The binder covers a mixed surface of helix, strands and loops on a DUF35 domain-containing protein from Candidatus Marsarchaeota. It is a nanobody, with binding loops called CDR1, CDR2 and CDR3. Every structure and binding outcome here is computed rather than measured.

Target sequence: MDSQFHSQLKTKKSFLEGLKRGEILFSQCEKCSQKYLPPREICKVCGSKSLALKPVDLSHAKVVACTFIQVPPERYSNEEGYGIAVVEFKDNLRLLGRLNTALKDPIKIVGLNVKVVVEKSKPDFWFEL

Starting nanobody: QVQLQESGGGLVQAGGSLRLTCALSERDFSIKLLGWFRQPPGKEREFVASLIPIVGLTHYTDSVKGRFTISRDNAENTLYLQMNSLKTEDTAVYYCAASTLLLGDEPEWWDYWGQGTQVTVSS

This is the structural model for those sequences.
């Protein structure tokens, strides 16, 4: 019981600490080299619990999918109808996150480079065109 | 801090239906995921379904696809799980959950949890 729940918090805690440093962390299995974004504590391929946390190279970020389905109750007015994107980094690492852009046409957006914004104080992240 | 409260659990016969409700105590726009988990007897808590409120996208574990539907009532600040064609294997304590990150279906990524509601499916 206790070790299971403490294990749950360890990876998330490290990931959030990374965001406070301006980093997005992935994990890589030390036995089979499989990479995970978001990070995992246990390798899905070989079952190893030995995984290293490493920063993603944020300078190579490209949109591979996005959507702009708005469900606007009035209380979301300050969110300006943001989208959701899947962004691909080096080594085929992918991450889902909010996409902030005035352009809301997925056909024109897929394939474009994005800026990864890391908000250290909250912490949080999102993508901007 | 948002609080989550489940209701609607109970005893139901196999093949039957049940709707779980999760009331959120306040609107918290930092919440990016809403979802349901369950803990079968003697087993670990497992993912059931999630919903991304801002765009309405849903995701389901394979064993419930086509039978369960997650939905949200924007006006009532309420999350639902409609469970149809129930099987004895669906017997579990069901938990409503919320996360401030759009990250994964593993329990460790979720920030807020309800107390759970028991669902028992009899043969």
């Amino acid at each position: 019981m206790d070790s299971q729940f403490h294990s749950q918090l360890k990876t998330k805690k490290s990931f959030l600490e990374g965001l406070k440093r301006g980093e997005i962390l992935f994990s890589q299995c030390e036995k089979c080299s499989q990479k995970y974004l978001p990070p995992r504590e246990i390798c899905k391929v070989c079952g190893s619990k030995s995984l290293a946390l490493k920063p993603v190279d944020l300078s190579h970020a490209k949109v591979v999918a996005c959507t702009f389905i708005q469900v606007p109750p009035e209380r979301y007015s300050n969110e300006e109808g943001y989208g959701i994107a899947v962004v691909e980094f080096k080594d085929n690492l992918r991450l889902l996150g909010r996409l902030n852009t005035a352009l809301k046409d997925p056909i024109k957006i897929v394939g474009l480079n994005v800026k990864v914004v890391v908000e250290k104080s909250k912490p949080d992240f999102w993508f901007e065109l | 801090q948002v609080q989550l409260q489940e209701s609607g659990g109970g005893l139901v016969q196999a093949g039957g239906s049940l709707r779980l409700t999760c009331a959120l105590s306040e609107r918290d726009f930092s919440i990016k995921l809403l979802g349901w988990f369950r803990q079968p007897p003697g087993k670990e808590r497992e993912f059931v379904a999630s919903l991304i409120p801002i765009v309405g996208l849903t995701h389901y574990t394979d064993s419930v696809k086509g039978r369960f539907t997650i939905s949200r009532d924007n006006a009532e600040n309420t999350l639902y799980l409609q469970m149809n064609s129930l099987k004895t294997e669906d017997t579990a304590v069901y938990y409503c959950a919320a996360s401030t990150l759009l990250l994964g279906d593993e329990p460790e990524w979720w920030d807020y949890w309800g107390q759970g509601t028991q669902v028992t499916v009899s043969s």

Residues are numbered sequentially along each chain, not by an antibody scheme. Each step mutates the template, the best nanobody so far, and is compared with it.

## Step 1: CDR2

Does Pro53Val + Ile54Leu + Val55Thr make the binder–target association less stable?

Result: No, predicted stability is about the same, and the template stays. Position 53 gives up only glancing contacts. Leu54 keeps target Tyr82 and trades Ile84 for Tyr76, while Thr55 keeps target Ile84 but loses Ile69. The nanobody's framework Arg72 also loses its hydrogen bond to target Tyr76. This hydrophobic patch seems to tolerate modest rearrangement.

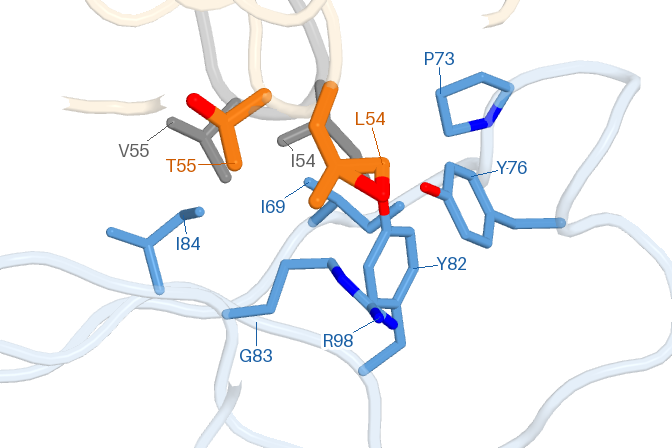
Ile54Leu + Val55Thr near target Ile69, Tyr76, Tyr82 and Ile84, with old side chains gray, new ones orange and target residues blue. Dashes in these pictures mark polar contacts in a single prediction; the discussion ignores those that don't recur across predictions.

## Step 2: CDR1 and CDR3

With Phe29Tyr + Lys32Tyr + Asp111Asn, is binding to the target tightened or loosened?

Result: Greatly loosened, by the look of the prediction, so the template stays. In the template, Phe29 rests against target Arg75 and Tyr76, Lys32 lies against the similarly charged Arg98, and Asp111 forms a salt bridge with Lys12. The variant cannot be placed reliably on the target. Neutralizing Asp111 is a plausible cause, though not an isolated one.

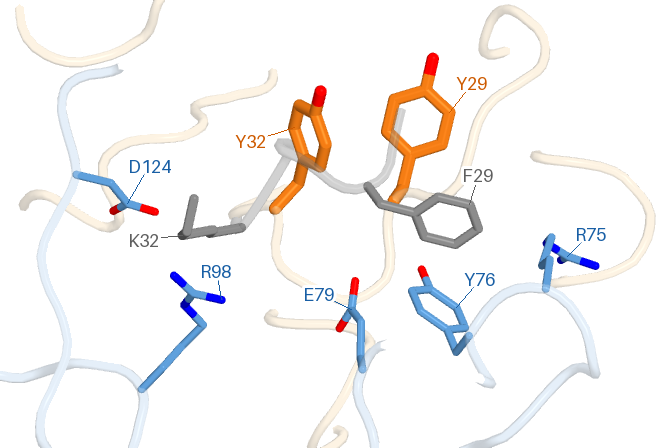
Phe29Tyr + Lys32Tyr, laid onto the template's pose, near target Arg75, Tyr76 and Arg98.

## Step 3: CDR2

Is the effect of Ile52Phe on interface affinity enhancing, neutral or detrimental?

Result: Detrimental, as modelled, and the template stays. Ile52 only grazes target Ile84 and Leu96. Phe52 packs against Ile84, but the nanobody's Val55 loses that same partner, and its Arg72 loses the bond to target Tyr76. The ring may displace a neighbor more than it fills empty space.

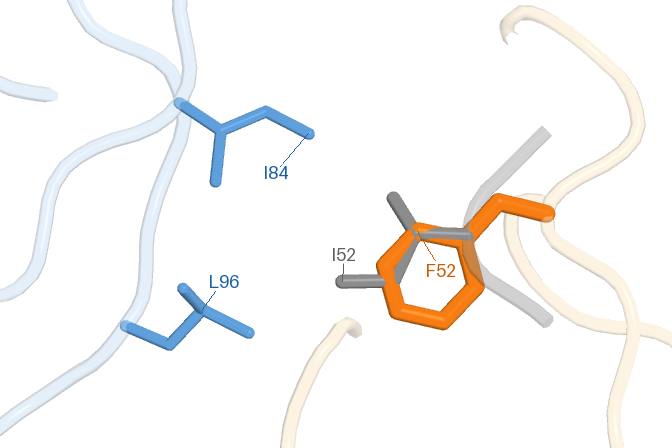
Ile52Phe near target Ile84 and Leu96.

## Step 4: All three CDRs

Could Lys32Arg + Leu57Asp + Glu108Arg weaken the interaction with the target?

Result: Yes, it is predicted to weaken it, and the template stays. Arg32 remains beside target Arg98 and adds a salt bridge to Asp124. Position 57 still just brushes target Thr67, and position 108 still touches Gln8. These contacts do not explain the decline, though a positive charge at 108 may be unwelcome near the target's lysine-rich helix.

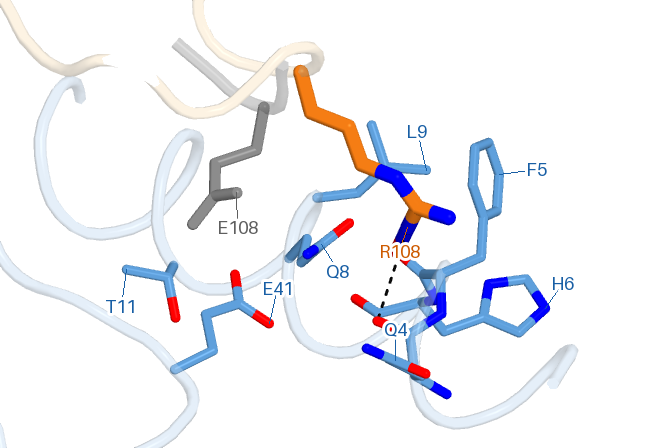
Glu108Arg near target Gln8, Thr11 and Glu41.

## Step 5: CDR2 and CDR3

Does Gly56Tyr + Pro107Ile make the association less stable?

Result: No, computed stability is about the same, and the template stays. Gly56 has no lasting target contact, and Pro107 only skims target Gln8. Neither replacement engages the target, although the nanobody's Val55 picks up target Phe68. Larger side chains apparently offer little here.

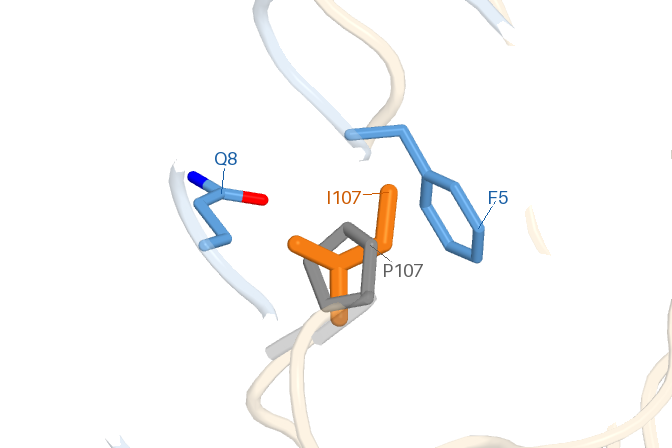
Pro107Ile near target Phe5 and Gln8.

## Step 6: CDR2

Does Val55Ile tighten or loosen binding?

Result: Seemingly neither in the model, so the template stays. Ile55 sits against target Ile69 and Ile84, just as valine does. The nanobody's Ile54 gains target Ile69, while its Arg72 and Glu108 lose target Tyr76 and Gln8. The extra carbon brings no evident net benefit.

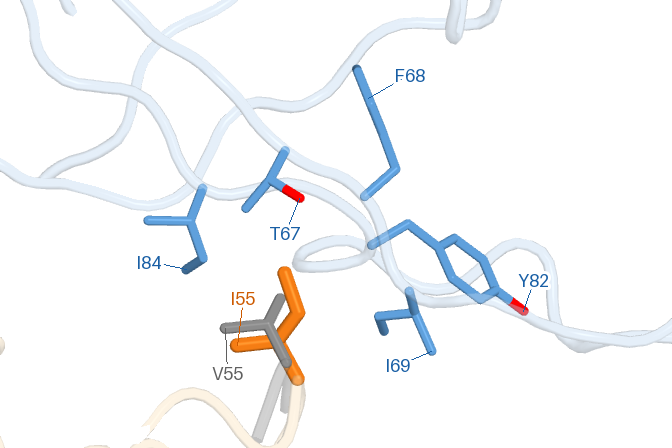
Val55Ile near target Ile69 and Ile84.

## Step 7: CDR2 and CDR3

How would you classify the effect of Pro53Gly + Asp111Tyr on affinity: enhancing, neutral or detrimental?

Result: Strongly detrimental in the prediction, and the template stays. No trustworthy pose emerges. In the template, Pro53 lightly touches target Val71 and Tyr76, and Asp111 pairs with Lys12. Glycine may make CDR2 too flexible, but the shared feature with step 2 is the loss of Asp111, suggesting that its charge matters.

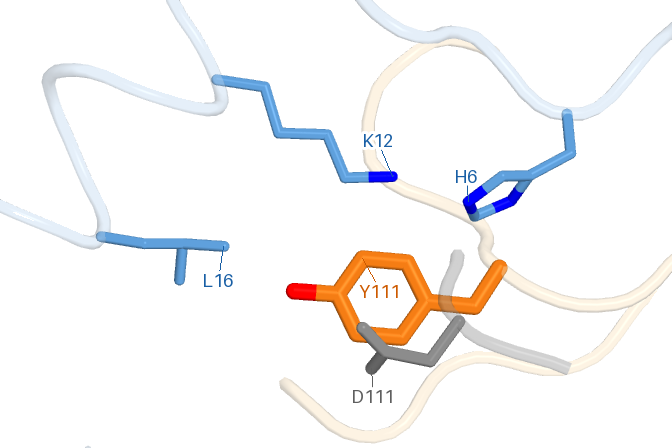
Asp111Tyr near target His6, Lys12 and Leu16.

## Step 8: CDR3

Could Leu103Phe + Glu108Asp weaken the interaction?

Result: Unlikely; it is predicted to strengthen it, and this variant becomes the template. Phe103 keeps leucine's contacts with target Phe15 and Pro38 and also reaches Leu95 and Phe125, probably filling this hydrophobic pocket better. Position 108 exchanges contact with target Gln8 for hydrogen bonds to the backbone of Thr11 and Lys12.

The pose shifts too. The nanobody's Asp105 gains a salt bridge to target Lys44, its Glu106 bonds to the target's Glu41 backbone, and its Lys32 leaves target Arg98. Neither mutation can be credited alone.

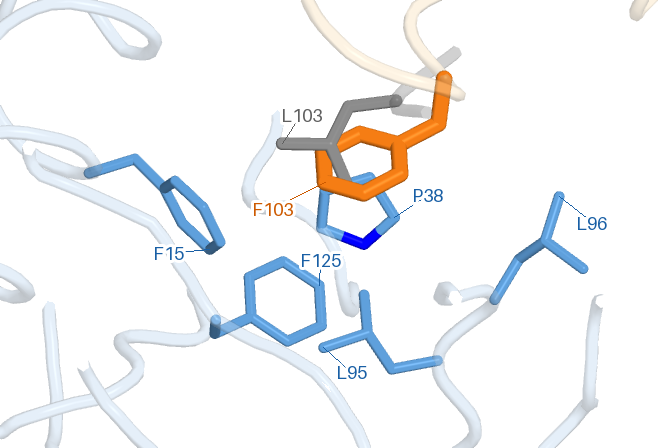
Leu103Phe near target Phe15, Pro38, Leu95 and Phe125.

## Step 9: CDR3

Does Trp109Tyr make the association less stable?

Result: No, the modelled association becomes more stable, and Tyr109 is carried forward. Trp109 hydrogen-bonds to target Thr11 and packs against Thr11, Lys12, Phe15, Pro38 and Pro39. Tyrosine gives up that bond and the Phe15 contact but bonds to the backbone of Pro39. The nanobody's Thr100 also gains a hydrogen bond to target Lys12. A smaller ring with a well-placed hydroxyl seems to outweigh broader packing.

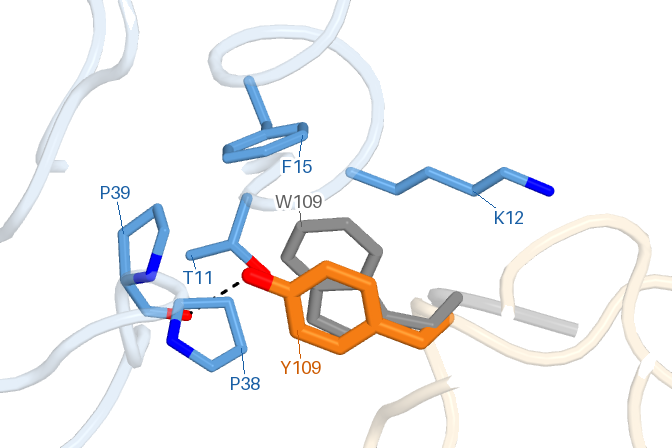
Trp109Tyr near target Thr11, Lys12, Phe15, Pro38 and Pro39.

## Step 10: CDR3

With Asp105Ser, is binding tightened or loosened?

Result: Sharply loosened, going by the prediction, so the template stays. Asp105 forms salt bridges with target Arg40 and Lys44, whereas the uncharged serine holds no lasting contact. The nanobody's Leu102 also loses target Ile84, and its Glu106 loses a bond to the target's Ile42 backbone. The aspartate probably anchors this stretch of CDR3.

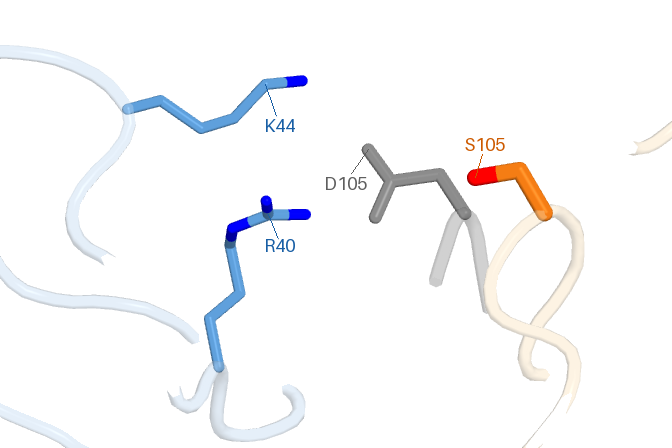
Asp105Ser near target Arg40 and Lys44.

## Step 11: CDR2 and CDR3

Is Ile54Arg + Asp108Glu + Tyr109Trp enhancing, neutral or detrimental to affinity?

Result: Detrimental, as computed, and the template stays. Position 54 moves from target Ile69 and Val71 to Tyr76 and Tyr82. The longer Glu108 loses aspartate's bonds to target Thr11 and Lys12 and approaches the negatively charged Glu41. Trp109 regains target Phe15 but lacks the bond to Pro39. Undoing step 9 likely accounts for some of the decline.

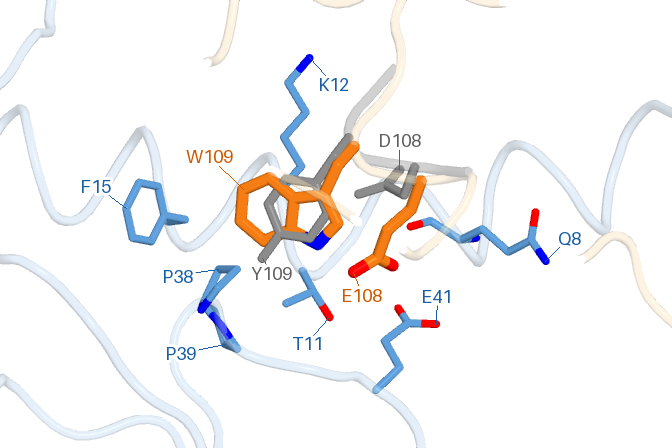
Asp108Glu + Tyr109Trp near target Thr11, Lys12, Pro39 and Glu41.

## Step 12: CDR1 and CDR3

Could Phe29Glu + Lys32Arg + Leu102Phe weaken the interaction?

Result: Unlikely; the model says it should strengthen it, and all three mutations enter the template. Phe29 and Lys32 no longer hold steady target contacts in the previous template. Glu29 makes a backbone hydrogen bond with target Arg75. Arg32 bonds to target Tyr76 and forms a salt bridge with Asp124, despite the nearby positive charges of Arg75 and Arg98.

Phe102 keeps target Ile84 and Gly97 and adds Leu96 and Arg98, its flat ring plausibly suiting the strand surface. Credit cannot be divided, and Arg32 also appears in the decline of step 4.

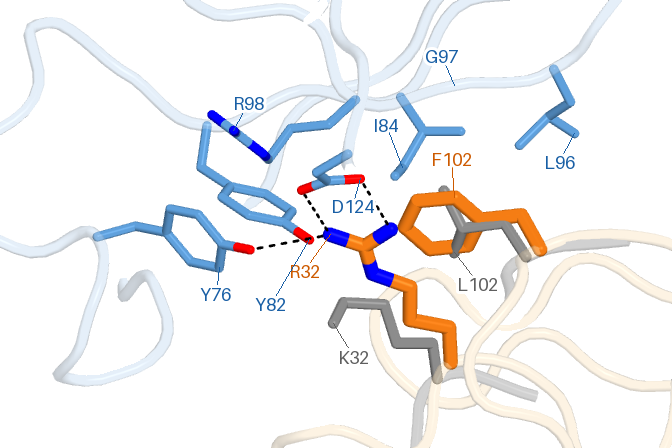
Lys32Arg + Leu102Phe near target Tyr76, Ile84, Leu96, Arg98 and Asp124.

## Step 13: CDR1 and CDR3

Does Glu29Asp + Ser30Thr + Glu106Arg make the association less stable?

Result: Yes, it is predicted to become far less stable, and the template stays. Asp29 loses the bond to target Arg75, and Thr30 loses serine's faint touch there. Glu106 pairs with target Arg40 and bonds to the backbone of Glu41 and Ile42. Arg106 instead bonds to the backbone of Pro38 and Pro39 and faces Arg40 with a like charge, and the pose shifts. The charge reversal is the likeliest cause.

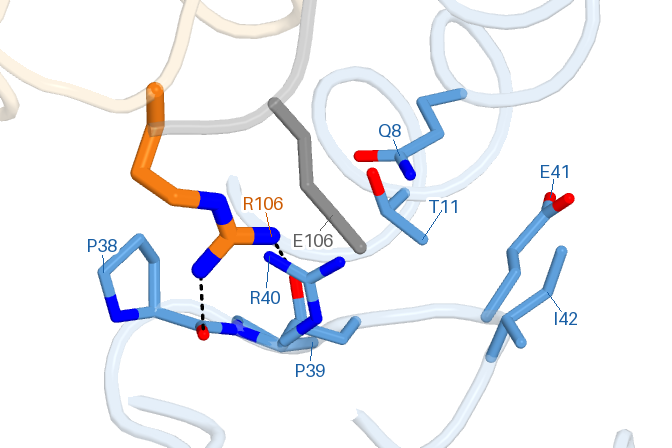
Glu106Arg near target Pro38, Pro39, Arg40, Glu41 and Ile42.

## Step 14: CDR3

With Phe102Trp + Asp108Arg, is binding tightened or loosened?

Result: Loosened, by the look of the model, so the template stays. Trp102 keeps phenylalanine's partners and adds target Phe125. Arg108 abandons the bonds to target Thr11 and Lys12, touching Gln8 and nearing the positive Arg40. The pose shifts, and the nanobody's Ile52 and Ile54 lose target Leu96 and Pro73. As in step 4, arginine at 108 is a suspect.

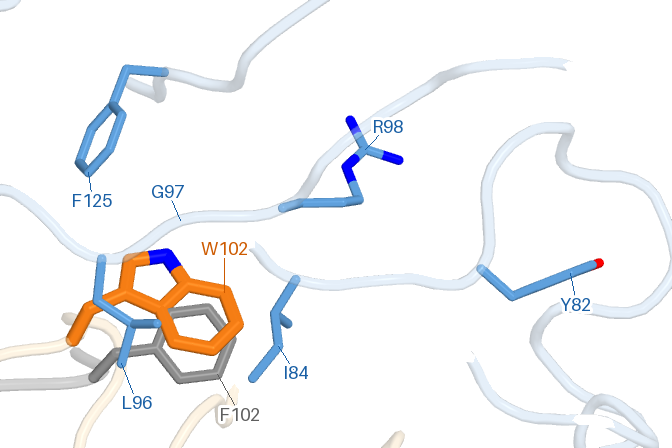
Phe102Trp near target Ile84, Leu96, Arg98 and Phe125.

## Step 15: CDR2 and CDR3

Classify the effect of Val55Phe + Phe102Trp + Phe103Val on affinity: enhancing, neutral or detrimental?

Result: Predicted to be detrimental, and the template stays. Phe55 spreads beyond target Thr67 and Ile84 onto Phe68, Ile69, Tyr82 and Gly83, and Trp102 keeps the same partners as phenylalanine. Val103 retains only target Pro38, losing Phe15, Leu95 and Phe125. Wider contact in CDR2 apparently cannot make up for an underfilled pocket.

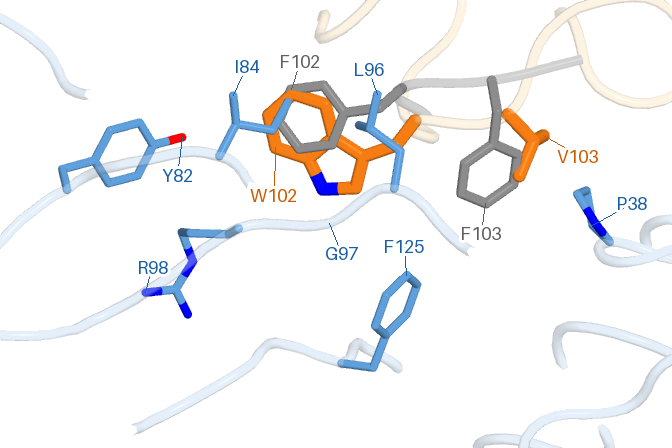
Phe102Trp + Phe103Val near target Pro38, Ile84, Leu96 and Phe125.

## Step 16: CDR3

Could Phe102Tyr + Tyr109Leu weaken the interaction?

Result: Yes, it is expected to weaken it greatly, and the template stays. Tyr102 keeps the same target partners, though its hydroxyl may suit this largely hydrophobic site poorly. Leu109 still touches target Thr11 and Lys12 but cannot supply tyrosine's hydrogen bond to the Pro39 backbone. That loss fits step 9, though either mutation could contribute.

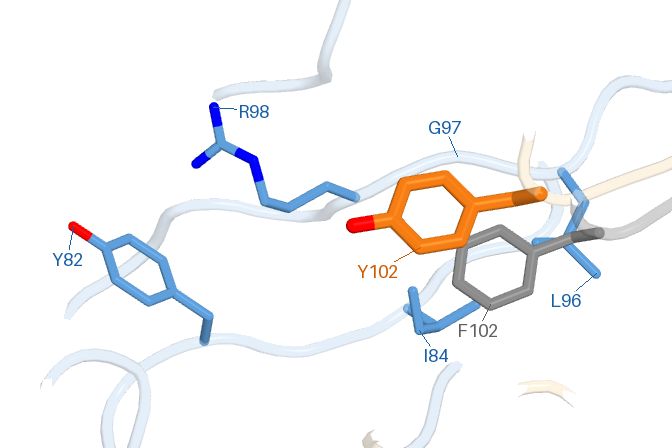
Phe102Tyr near target Ile84, Leu96, Gly97 and Arg98.

## The final design

The best design overall comes from step 12 and carries Phe29Glu + Lys32Arg + Leu102Phe + Leu103Phe + Glu108Asp + Trp109Tyr. Its interface is modelled with confidence, and it is predicted to bind far better than the start.

Final nanobody: QVQLQESGGGLVQAGGSLRLTCALSERDESIRLLGWFRQPPGKEREFVASLIPIVGLTHYTDSVKGRFTISRDNAENTLYLQMNSLKTEDTAVYYCAASTLFFGDEPDYWDYWGQGTQVTVSS

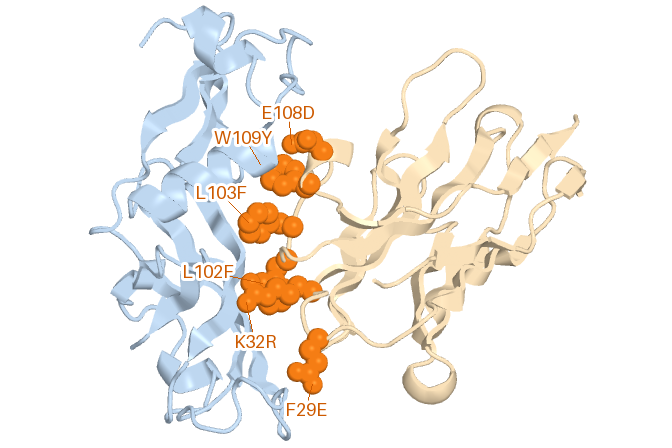
The whole final complex, target pale blue and nanobody pale orange, with side chains that differ from the start as orange spheres.

## What this target wants

The predictions favor an acidic, aromatic CDR3. The clearest evidence, from single mutations, supports Asp105 facing target Arg40 and Lys44, and Tyr109 bonding to the target's Pro39 backbone. Combined mutations point to Glu106 at target Arg40, the short Asp108 at target Thr11 and Lys12, and Asp111 at target Lys12. They also favor Phe102 on the target's strands and Phe103 in the pocket lined by target Phe15, Pro38, Leu95 and Phe125.

In support, the favored design has aliphatic side chains at 52, 54 and 55 over the patch around target Ile84, with Glu29 near target Arg75 and Arg32 reaching target Asp124.

The predictions argue against neutralizing or reversing the CDR3 acids and against phenylalanine at 52. More tentatively, they disfavor a small residue at 103, tryptophan or tyrosine at 102, and leucine at 109. Added bulk helps only in some places, and matching charges and backbone hydrogen bonds appear to matter at least as much.